# Reshaping a helical minibinder against a Prevotellaceae mobilization protein

The binder covers a long, mostly helical face of a mobilization protein from Prevotellaceae. Much of this surface is aliphatic or aromatic, with charged side chains scattered along it. The binder is an 83-residue chain of three helices.

Target sequence, possibly a single domain of the protein: MNDTNRNNVCKVRLNDEELQLFQKKAQSYGDNTSAMIRDAVTRFDDKRTRGRIEAMTTLLTFYNKYQQQLSWLGGNFNQVMHRANELAIDDKLSKNYFHKVIMPEAQAAVKVIRGIKAELDAIHGNIEQM

Starting binder: MSEERIRRLVKAFRESDDEDEAQRIIRALLRKLEIQLEAVLKFFKKISRFLYDPRDEELAEEAFEVIREVRREANRISRRLRR

A model of the two together, with the target as the first chain:
Amino acid sequence: MNDTNRNNVCKVRLNDEELQLFQKKAQSYGDNTSAMIRDAVTRFDDKRTRGRIEAMTTLLTFYNKYQQQLSWLGGNFNQVMHRANELAIDDKLSKNYFHKVIMPEAQAAVKVIRGIKAELDAIHGNIEQM
Amino acid sequence: MSEERIRRLVKAFRESDDEDEAQRIIRALLRKLEIQLEAVLKFFKKISRFLYDPRDEELAEEAFEVIREVRREANRISRRLRR
């Protein structure tokens, strides 16, 4: 049995422009379209697909980094707003409580979303270069 | 979403030979980000009733604007990856 036998057929449909390109590329292979296709596939380095997968991997890393921070903010929001609502009902929600308890959580949230924006902008810029 | 679930999604992405499945995973994660950002929006909407200082109002307006921009960028990235 000869392991180099080509016993399998792969079909591809081509429009007129695609056919012309295949024929042009096959000229360097003595008009052997099969040889051209085998060499093209062997040498194929799909930079667009590789770049797309790299971008998606970067997005997964980005999401993992910020998902936990957003989750902690949400828990903290629930705590401080629960207390703030209790104070408001009793007409005891003071400017001091607002600035010492509520606003630090607001500032932390802005810091996190600024980081998210900056990293998304960088990721988008990298994708545009592809 | 829990840390363990995210790790399983990352593993599924890296093991996938199917680009359509990988894109579905990424879009699902971006939608979850939007849900988490809605919690931040709700927080700022709730505290807006108690803004005592112009600086506090500016912080809230910044948060709304940045979140709007994050959503815009996430959508642009999602569309770009489909093409």

At the outset, binder helix 1 and the start of helix 2 cover the target around Met56, Leu60 and Tyr63. The rest of helix 2 reaches target Phe77, Met81 and Phe98, while helix 3 follows the target from Met103 to Ile127.

All structures and binding effects here are computed, so however plausible, they remain unmeasured predictions. Each step mutates the running best and is compared with it.

## Step 1: F13Y/L29F/E73T

With F13Y/L29F/E73T, the modelled interaction gets much weaker. In helix 1, Tyr13 keeps target Met56 but loses Ile53. In helix 2, Leu29 lay against target Leu60 and Tyr63, whereas the bulkier phenylalanine only grazes Tyr63. Thr73 in helix 3 replaces an unfavorable approach to target Asp121 with a hydrogen bond, but any benefit appears outweighed.

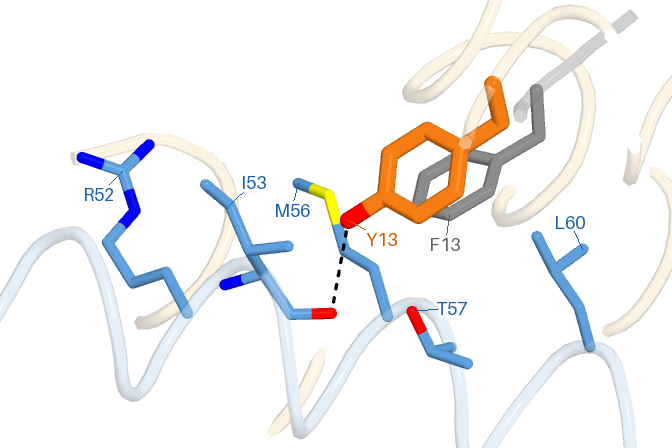
F13Y, with the old side chain in gray, the new one in orange, and target residues including Ile53, Met56 and Leu60 in blue. Here and below, any dashes link polar atoms that lie close in one sampled model; the text counts only contacts that most of the models share.

## Step 2: F13Y/L29F

F13Y/L29F alone also makes the modelled interaction much weaker. The binder cannot be placed reliably, so there are no new contacts to interpret. The previous loss evidently does not require E73T, although these two mutations remain unseparated.

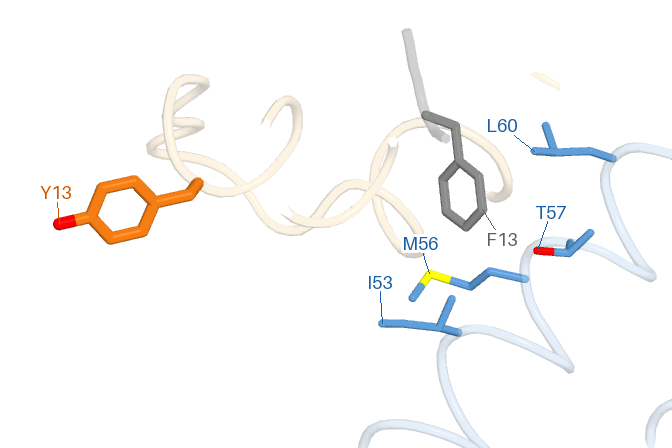
F13Y overlaid on the earlier pose, beside target Ile53, Met56, Thr57 and Leu60.

## Step 3: I47L/V70T

The modelled interaction weakens with I47L/V70T. In helix 2, Leu47 keeps target Ile102 but trades Met81 for Phe98. In helix 3, Val70 touched target Ile116 and Lys117, and threonine retains only the lysine. Replacing a methyl with a hydroxyl may suit this nonpolar spot poorly. Other binder residues gain and lose contacts too, blurring the cause.

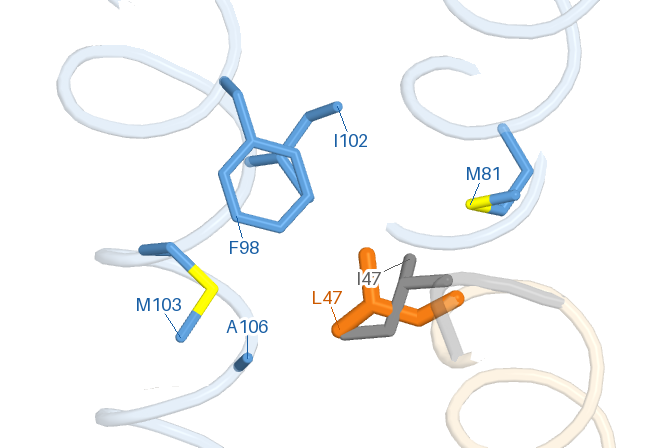
I47L among target Met81, Phe98 and Ile102.

## Step 4: V10Y/A22K

V10Y/A22K makes the modelled interaction much stronger. Tyr10 in helix 1 rests against target Leu60, as valine did, but offers a broader surface. Ala22 in helix 2 hardly reached target Met56, whereas lysine lies against it, presumably using its hydrocarbon stem. Target Arg52 meanwhile exchanges packing with binder Glu19 for packing with Leu81.

Fuller coverage of the nonpolar patch is a reasonable explanation, though neither mutation can be credited alone. Both carry forward in the new running best.

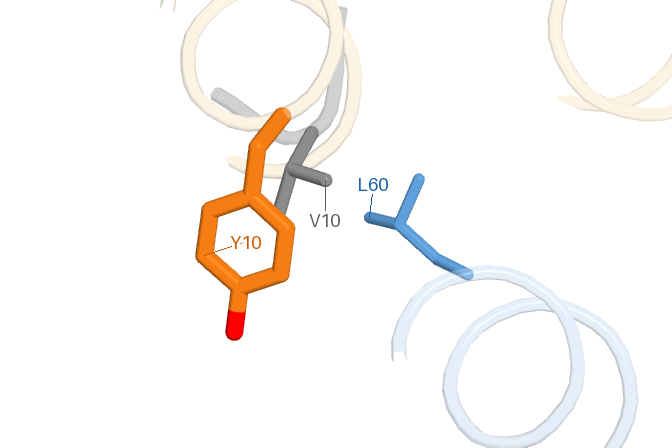
V10Y beside target Leu60.

## Step 5: F43L/A63G/E69A

After F43L/A63G/E69A, the modelled interaction is far weaker. Phe43 in helix 2 sits among target Phe77, Met81, Ile102, Glu105 and Ala106, and leucine keeps only Met81. Ala69 still touches target Lys117 but cannot form the glutamate's salt bridge. Gly63, at the margin of the interface, may destabilize helix 3. Any of these could contribute.

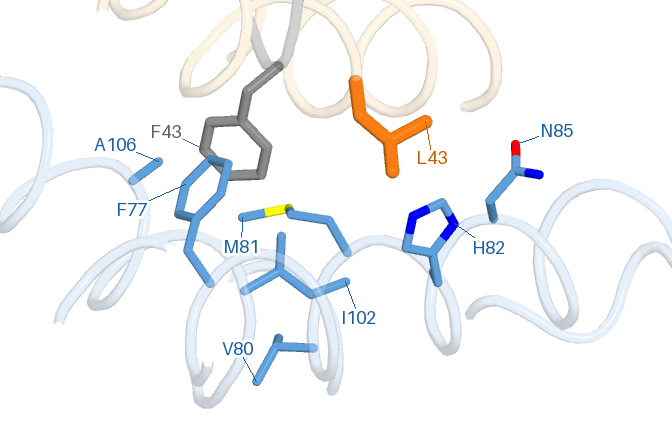
F43L amid target Phe77, Met81, Ile102 and Ala106.

## Step 6: E69R/E73H

E69R/E73H sharply weakens the modelled interaction. Binder Glu69 paired with target Lys117 and Glu73 hydrogen-bonded to His124, but neither replacement holds a steady contact. Arginine would bring positive charge toward the lysine, which may help release this stretch of helix 3. Removing the acid near target Asp121 does not make up the difference.

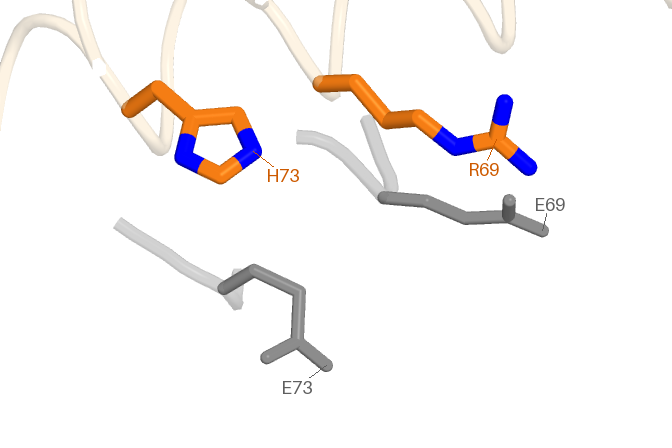
E73H and E69R, with the old binder overlaid on the new pose and no target residue near enough to draw.

## Step 7: F43Y/R83Y

For F43Y/R83Y, the modelled interaction comes out much weaker, and no dependable binding arrangement emerges. Tyr43 adds a hydroxyl in the largely hydrophobic pocket between target Phe77 and Ile102, where it might lack room or a partner. Tyr83 removes a terminal positive charge near target Arg52. Without a reliable structure, the cause stays uncertain.

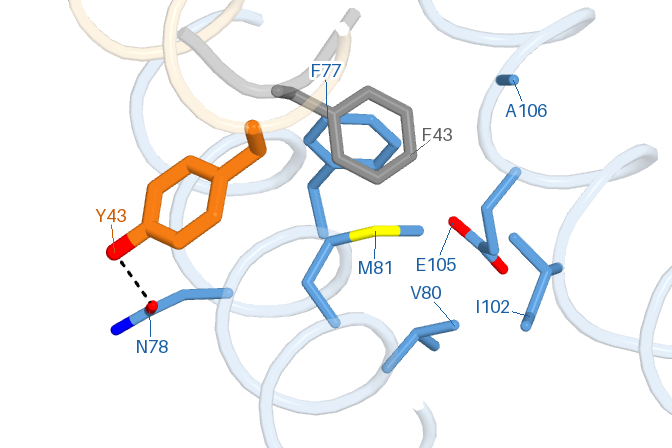
F43Y among target Phe77, Val80, Met81 and Ile102.

## Step 8: E3I/L37H/E73Q

The modelled interaction becomes much weaker with E3I/L37H/E73Q, and the binder changes pose. Leu37 in helix 2 only brushed target Ile113, while the more polar histidine meets Tyr66 and Gln69. Ile3 loses the glutamate's glancing contact with target Gln68, and Gln73 gives up the hydrogen bond to His124. These differences may be consequences of the move as much as its causes.

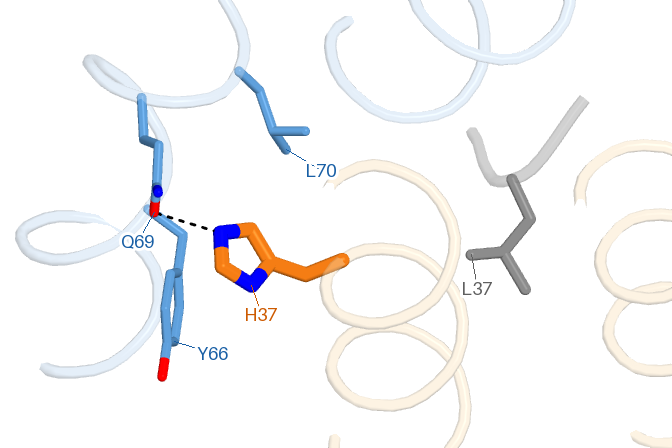
L37H near target Tyr66, Gln69 and Leu70, with the old binder overlaid on the new pose.

## Step 9: F13V/F50L

F13V/F50L leaves the modelled interaction far weaker, with the binder's position unresolved. In the running best, Phe13 covers target Met56, Thr57 and Leu60, and Phe50, at the end of helix 2, meets Leu93 and Phe98. Smaller side chains probably loosen both of these well-separated anchors.

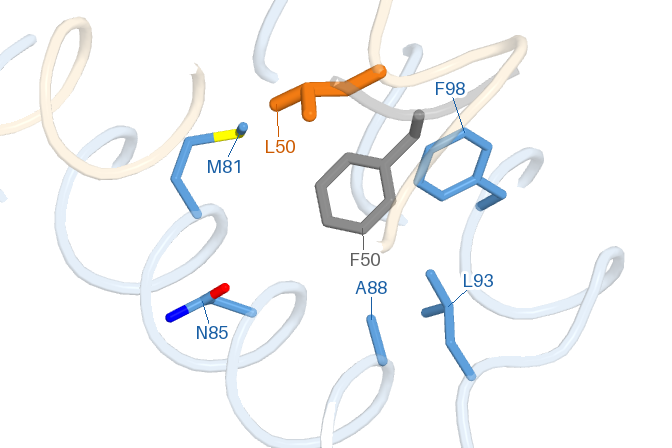
F50L near target Met81, Leu93 and Phe98.

## Step 10: L29R/L33V/R83E

With L29R/L33V/R83E, the modelled interaction weakens greatly. Leu29 and Leu33 in helix 2 covered target Leu60, Phe62 and Tyr63, a patch likely to disfavor added charge and reduced bulk. The binder relocates, with Arg29 forming a salt bridge to target Glu119 and touching Ile123, and Val33 also meeting Glu119. Glu83 finds no lasting partner, although its charge should complement target Arg52.

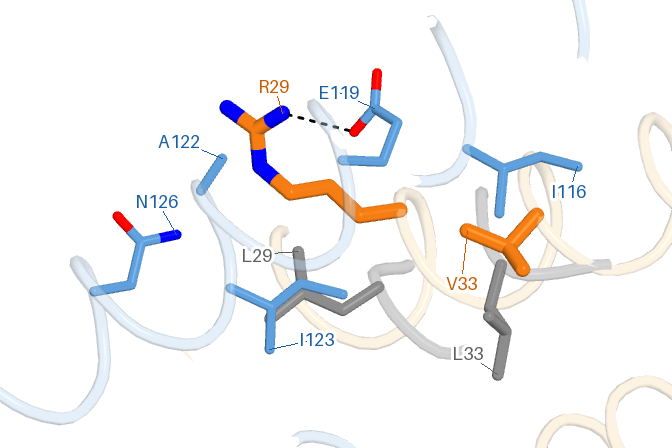
L33V and L29R near target Glu119 and Ile123, with the old binder overlaid on the new pose.

## Step 11: K22Q/Q36I/L37I

A much weaker modelled interaction follows K22Q/Q36I/L37I, again in a different pose. Gln22 leaves target Met56. Ile36 cannot make the glutamine's hydrogen bond to target Tyr63, and also leaves Leu70. Ile37 nestles among target Phe62, Tyr66, Leu70 and Ile113, but this local gain apparently cannot pay for displacing helix 2.

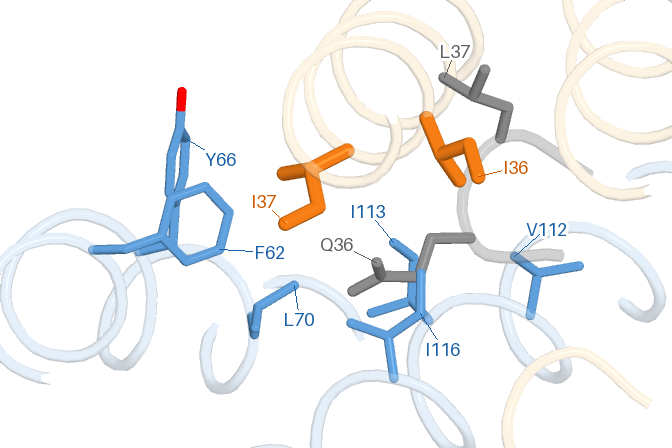
L37I and Q36I near target Phe62, Tyr66, Leu70 and Ile113, with the old binder overlaid on the new pose.

## Step 12: F13G/F43Y/R83H

F13G/F43Y/R83H greatly weakens the modelled interaction and yields no trustworthy placement. Gly13 removes the ring covering target Met56 and Leu60 and may loosen helix 1. Tyr43 again adds polarity beside target Phe77, and His83 replaces the arginine near Arg52. Both F43Y variants also alter position 83, so the hydroxyl's effect is not isolated.

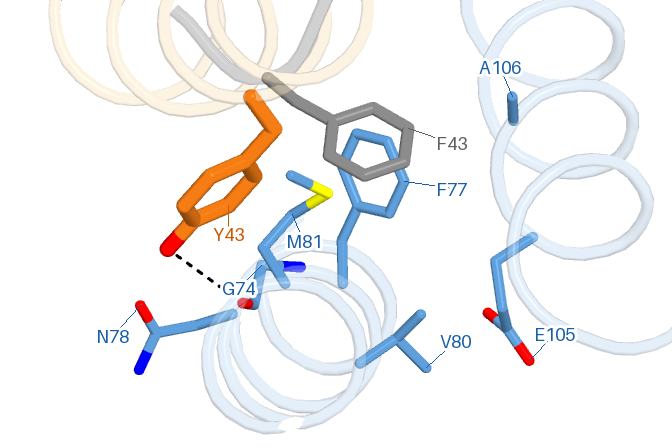
F43Y beside target Phe77, Met81, Glu105 and Ala106.

## Step 13: Y52G/A63L

The modelled interaction is much weaker with Y52G/A63L, and the docking is uncertain. Glycine removes the loop tyrosine that leaned against target Phe98 and makes the link between helices 2 and 3 more flexible. Leu63 adds bulk where alanine skimmed target Val110 and Ile113, possibly crowding the interface or the binder's own core.

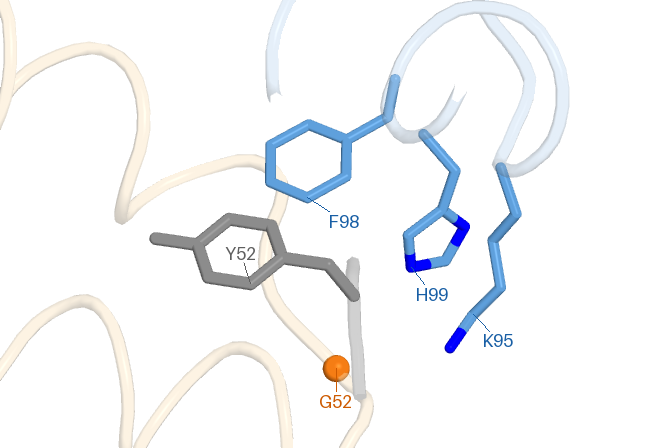
Y52G near target Lys95, Phe98 and His99.

## Step 14: F43V/A63F/L81Y

Under F43V/A63F/L81Y, the modelled interaction again gets far weaker, with no reliable arrangement. Valine is probably too short to fill the Phe43 pocket. Phe63 puts a ring in an alanine's space, and Tyr81 enlarges the end of helix 3 beside target Arg52 and Met56. Smaller and larger replacements for binder Ala63 have now accompanied losses, though never alone.

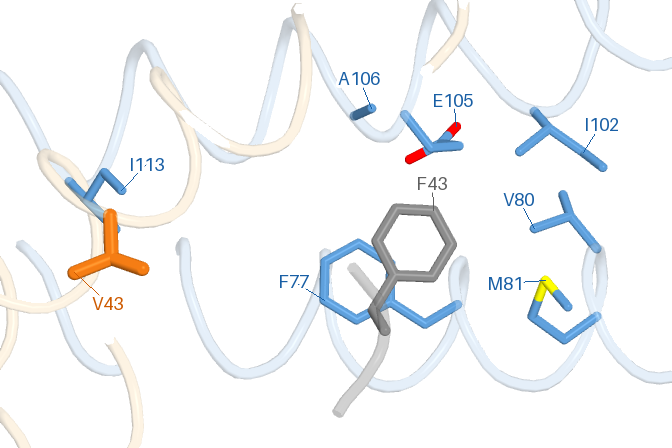
F43V overlaid on the earlier pose, among target Phe77, Met81, Ile102 and Ala106.

## Step 15: I26V/L33I/L59F

I26V/L33I/L59F makes the modelled interaction considerably weaker. Val26 retains target Met56 and Leu59, while Ile33 keeps Tyr63 but loses Phe62. Phe59 in helix 3 preserves the leucine's contacts with target Ala106, Gln107 and Val110 and adds Met103. However, binder Asp56 loses Met103, Ile47 loses Met81, and Gln36 loses its hydrogen bond to Tyr63. Disturbed neighbors may contribute, but the contacts do not fully explain so large a loss.

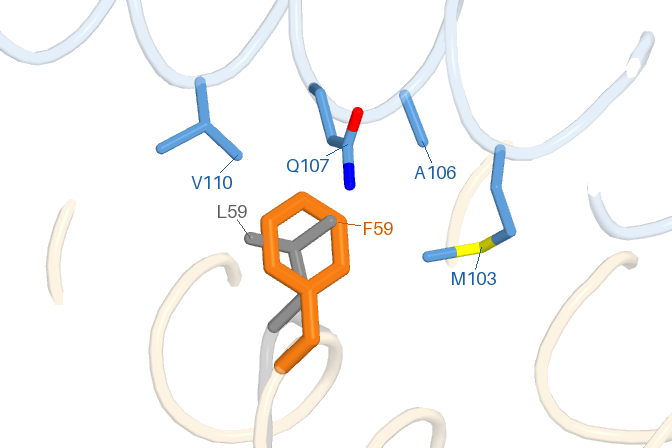
L59F against target Met103, Ala106, Gln107 and Val110.

## Step 16: F13Y/Q23L/V40I

With F13Y/Q23L/V40I, the modelled interaction gets stronger. Tyr13 keeps the ring's contacts with target Met56, Thr57 and Leu60 and adds hydrogen bonds to the side chain and backbone of Thr57. In helix 2, Leu23 offers target Met56 a more hydrophobic neighbor than glutamine, and Ile40 brings slightly more bulk to Phe77. Binder Tyr10 also gains a hydrogen bond to the backbone of target Asn64.

All three mutations carry forward, and their contributions cannot be separated. F13Y accompanied losses in steps 1 and 2, which suggests that L29F was responsible there or that the tyrosine depends on its surroundings.

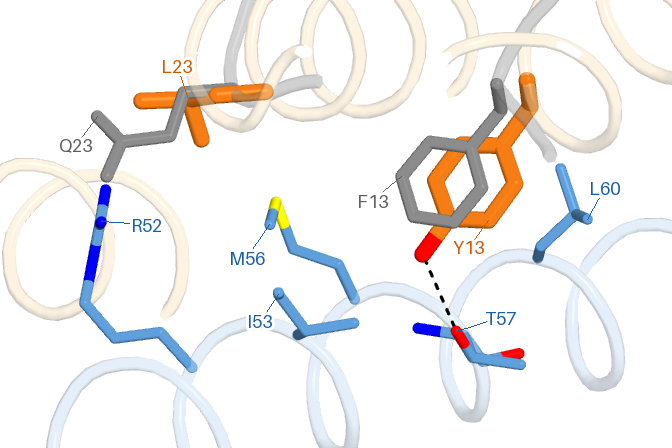
F13Y and Q23L beside target Arg52, Ile53, Met56, Thr57 and Leu60.

## The final design

The best design overall carries V10Y/F13Y/A22K/Q23L/V40I. Its modelled interaction is much stronger than the starting binder's, and its interface is predicted with confidence.

Final binder: MSEERIRRLYKAYRESDDEDEKLRIIRALLRKLEIQLEAILKFFKKISRFLYDPRDEELAEEAFEVIREVRREANRISRRLRR

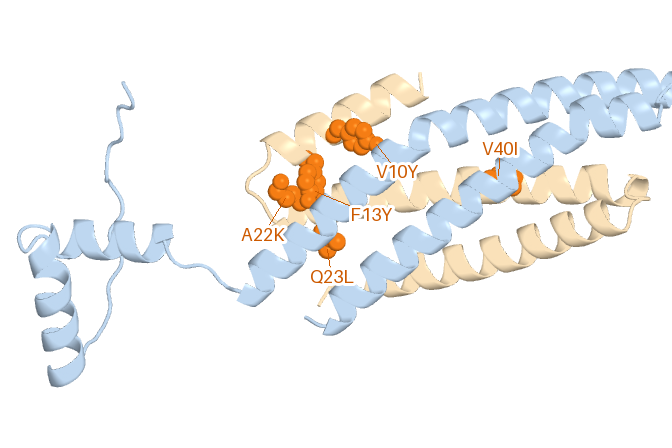
The final complex, with the target in pale blue, the binder in pale orange and the mutated side chains as orange spheres.

## What this target wants from a binder

The predictions favor generous coverage of target Met56 and Leu60. Tyrosines at binder positions 10 and 13 combine ring packing with hydrogen bonds, while Lys22, Leu23 and Ile26 surround the methionine. Further along, they favor binder Leu29 and Leu33 against target Tyr63, with Gln36 as its polar partner.

Around target Phe77, Met81 and Phe98, the preferred binder has aliphatic Ile40 and Ile47 and aromatic Phe43 and Phe50. Position 43 looks especially demanding, since every variant replacing it fares much worse. Along helix 3, the favored pattern is nonpolar Leu59, Val70 and Ile77, a small Ala63, and glutamates at 62, 69 and 73 facing target Arg114, Lys117 and His124.

The predictions argue against shrinking the aromatic anchors, placing charge or a ring at binder position 29, removing the acid opposite target Lys117, and introducing glycine at these sites. Because the mutations always come in groups, these preferences are inferences, best supported in the combinations tried.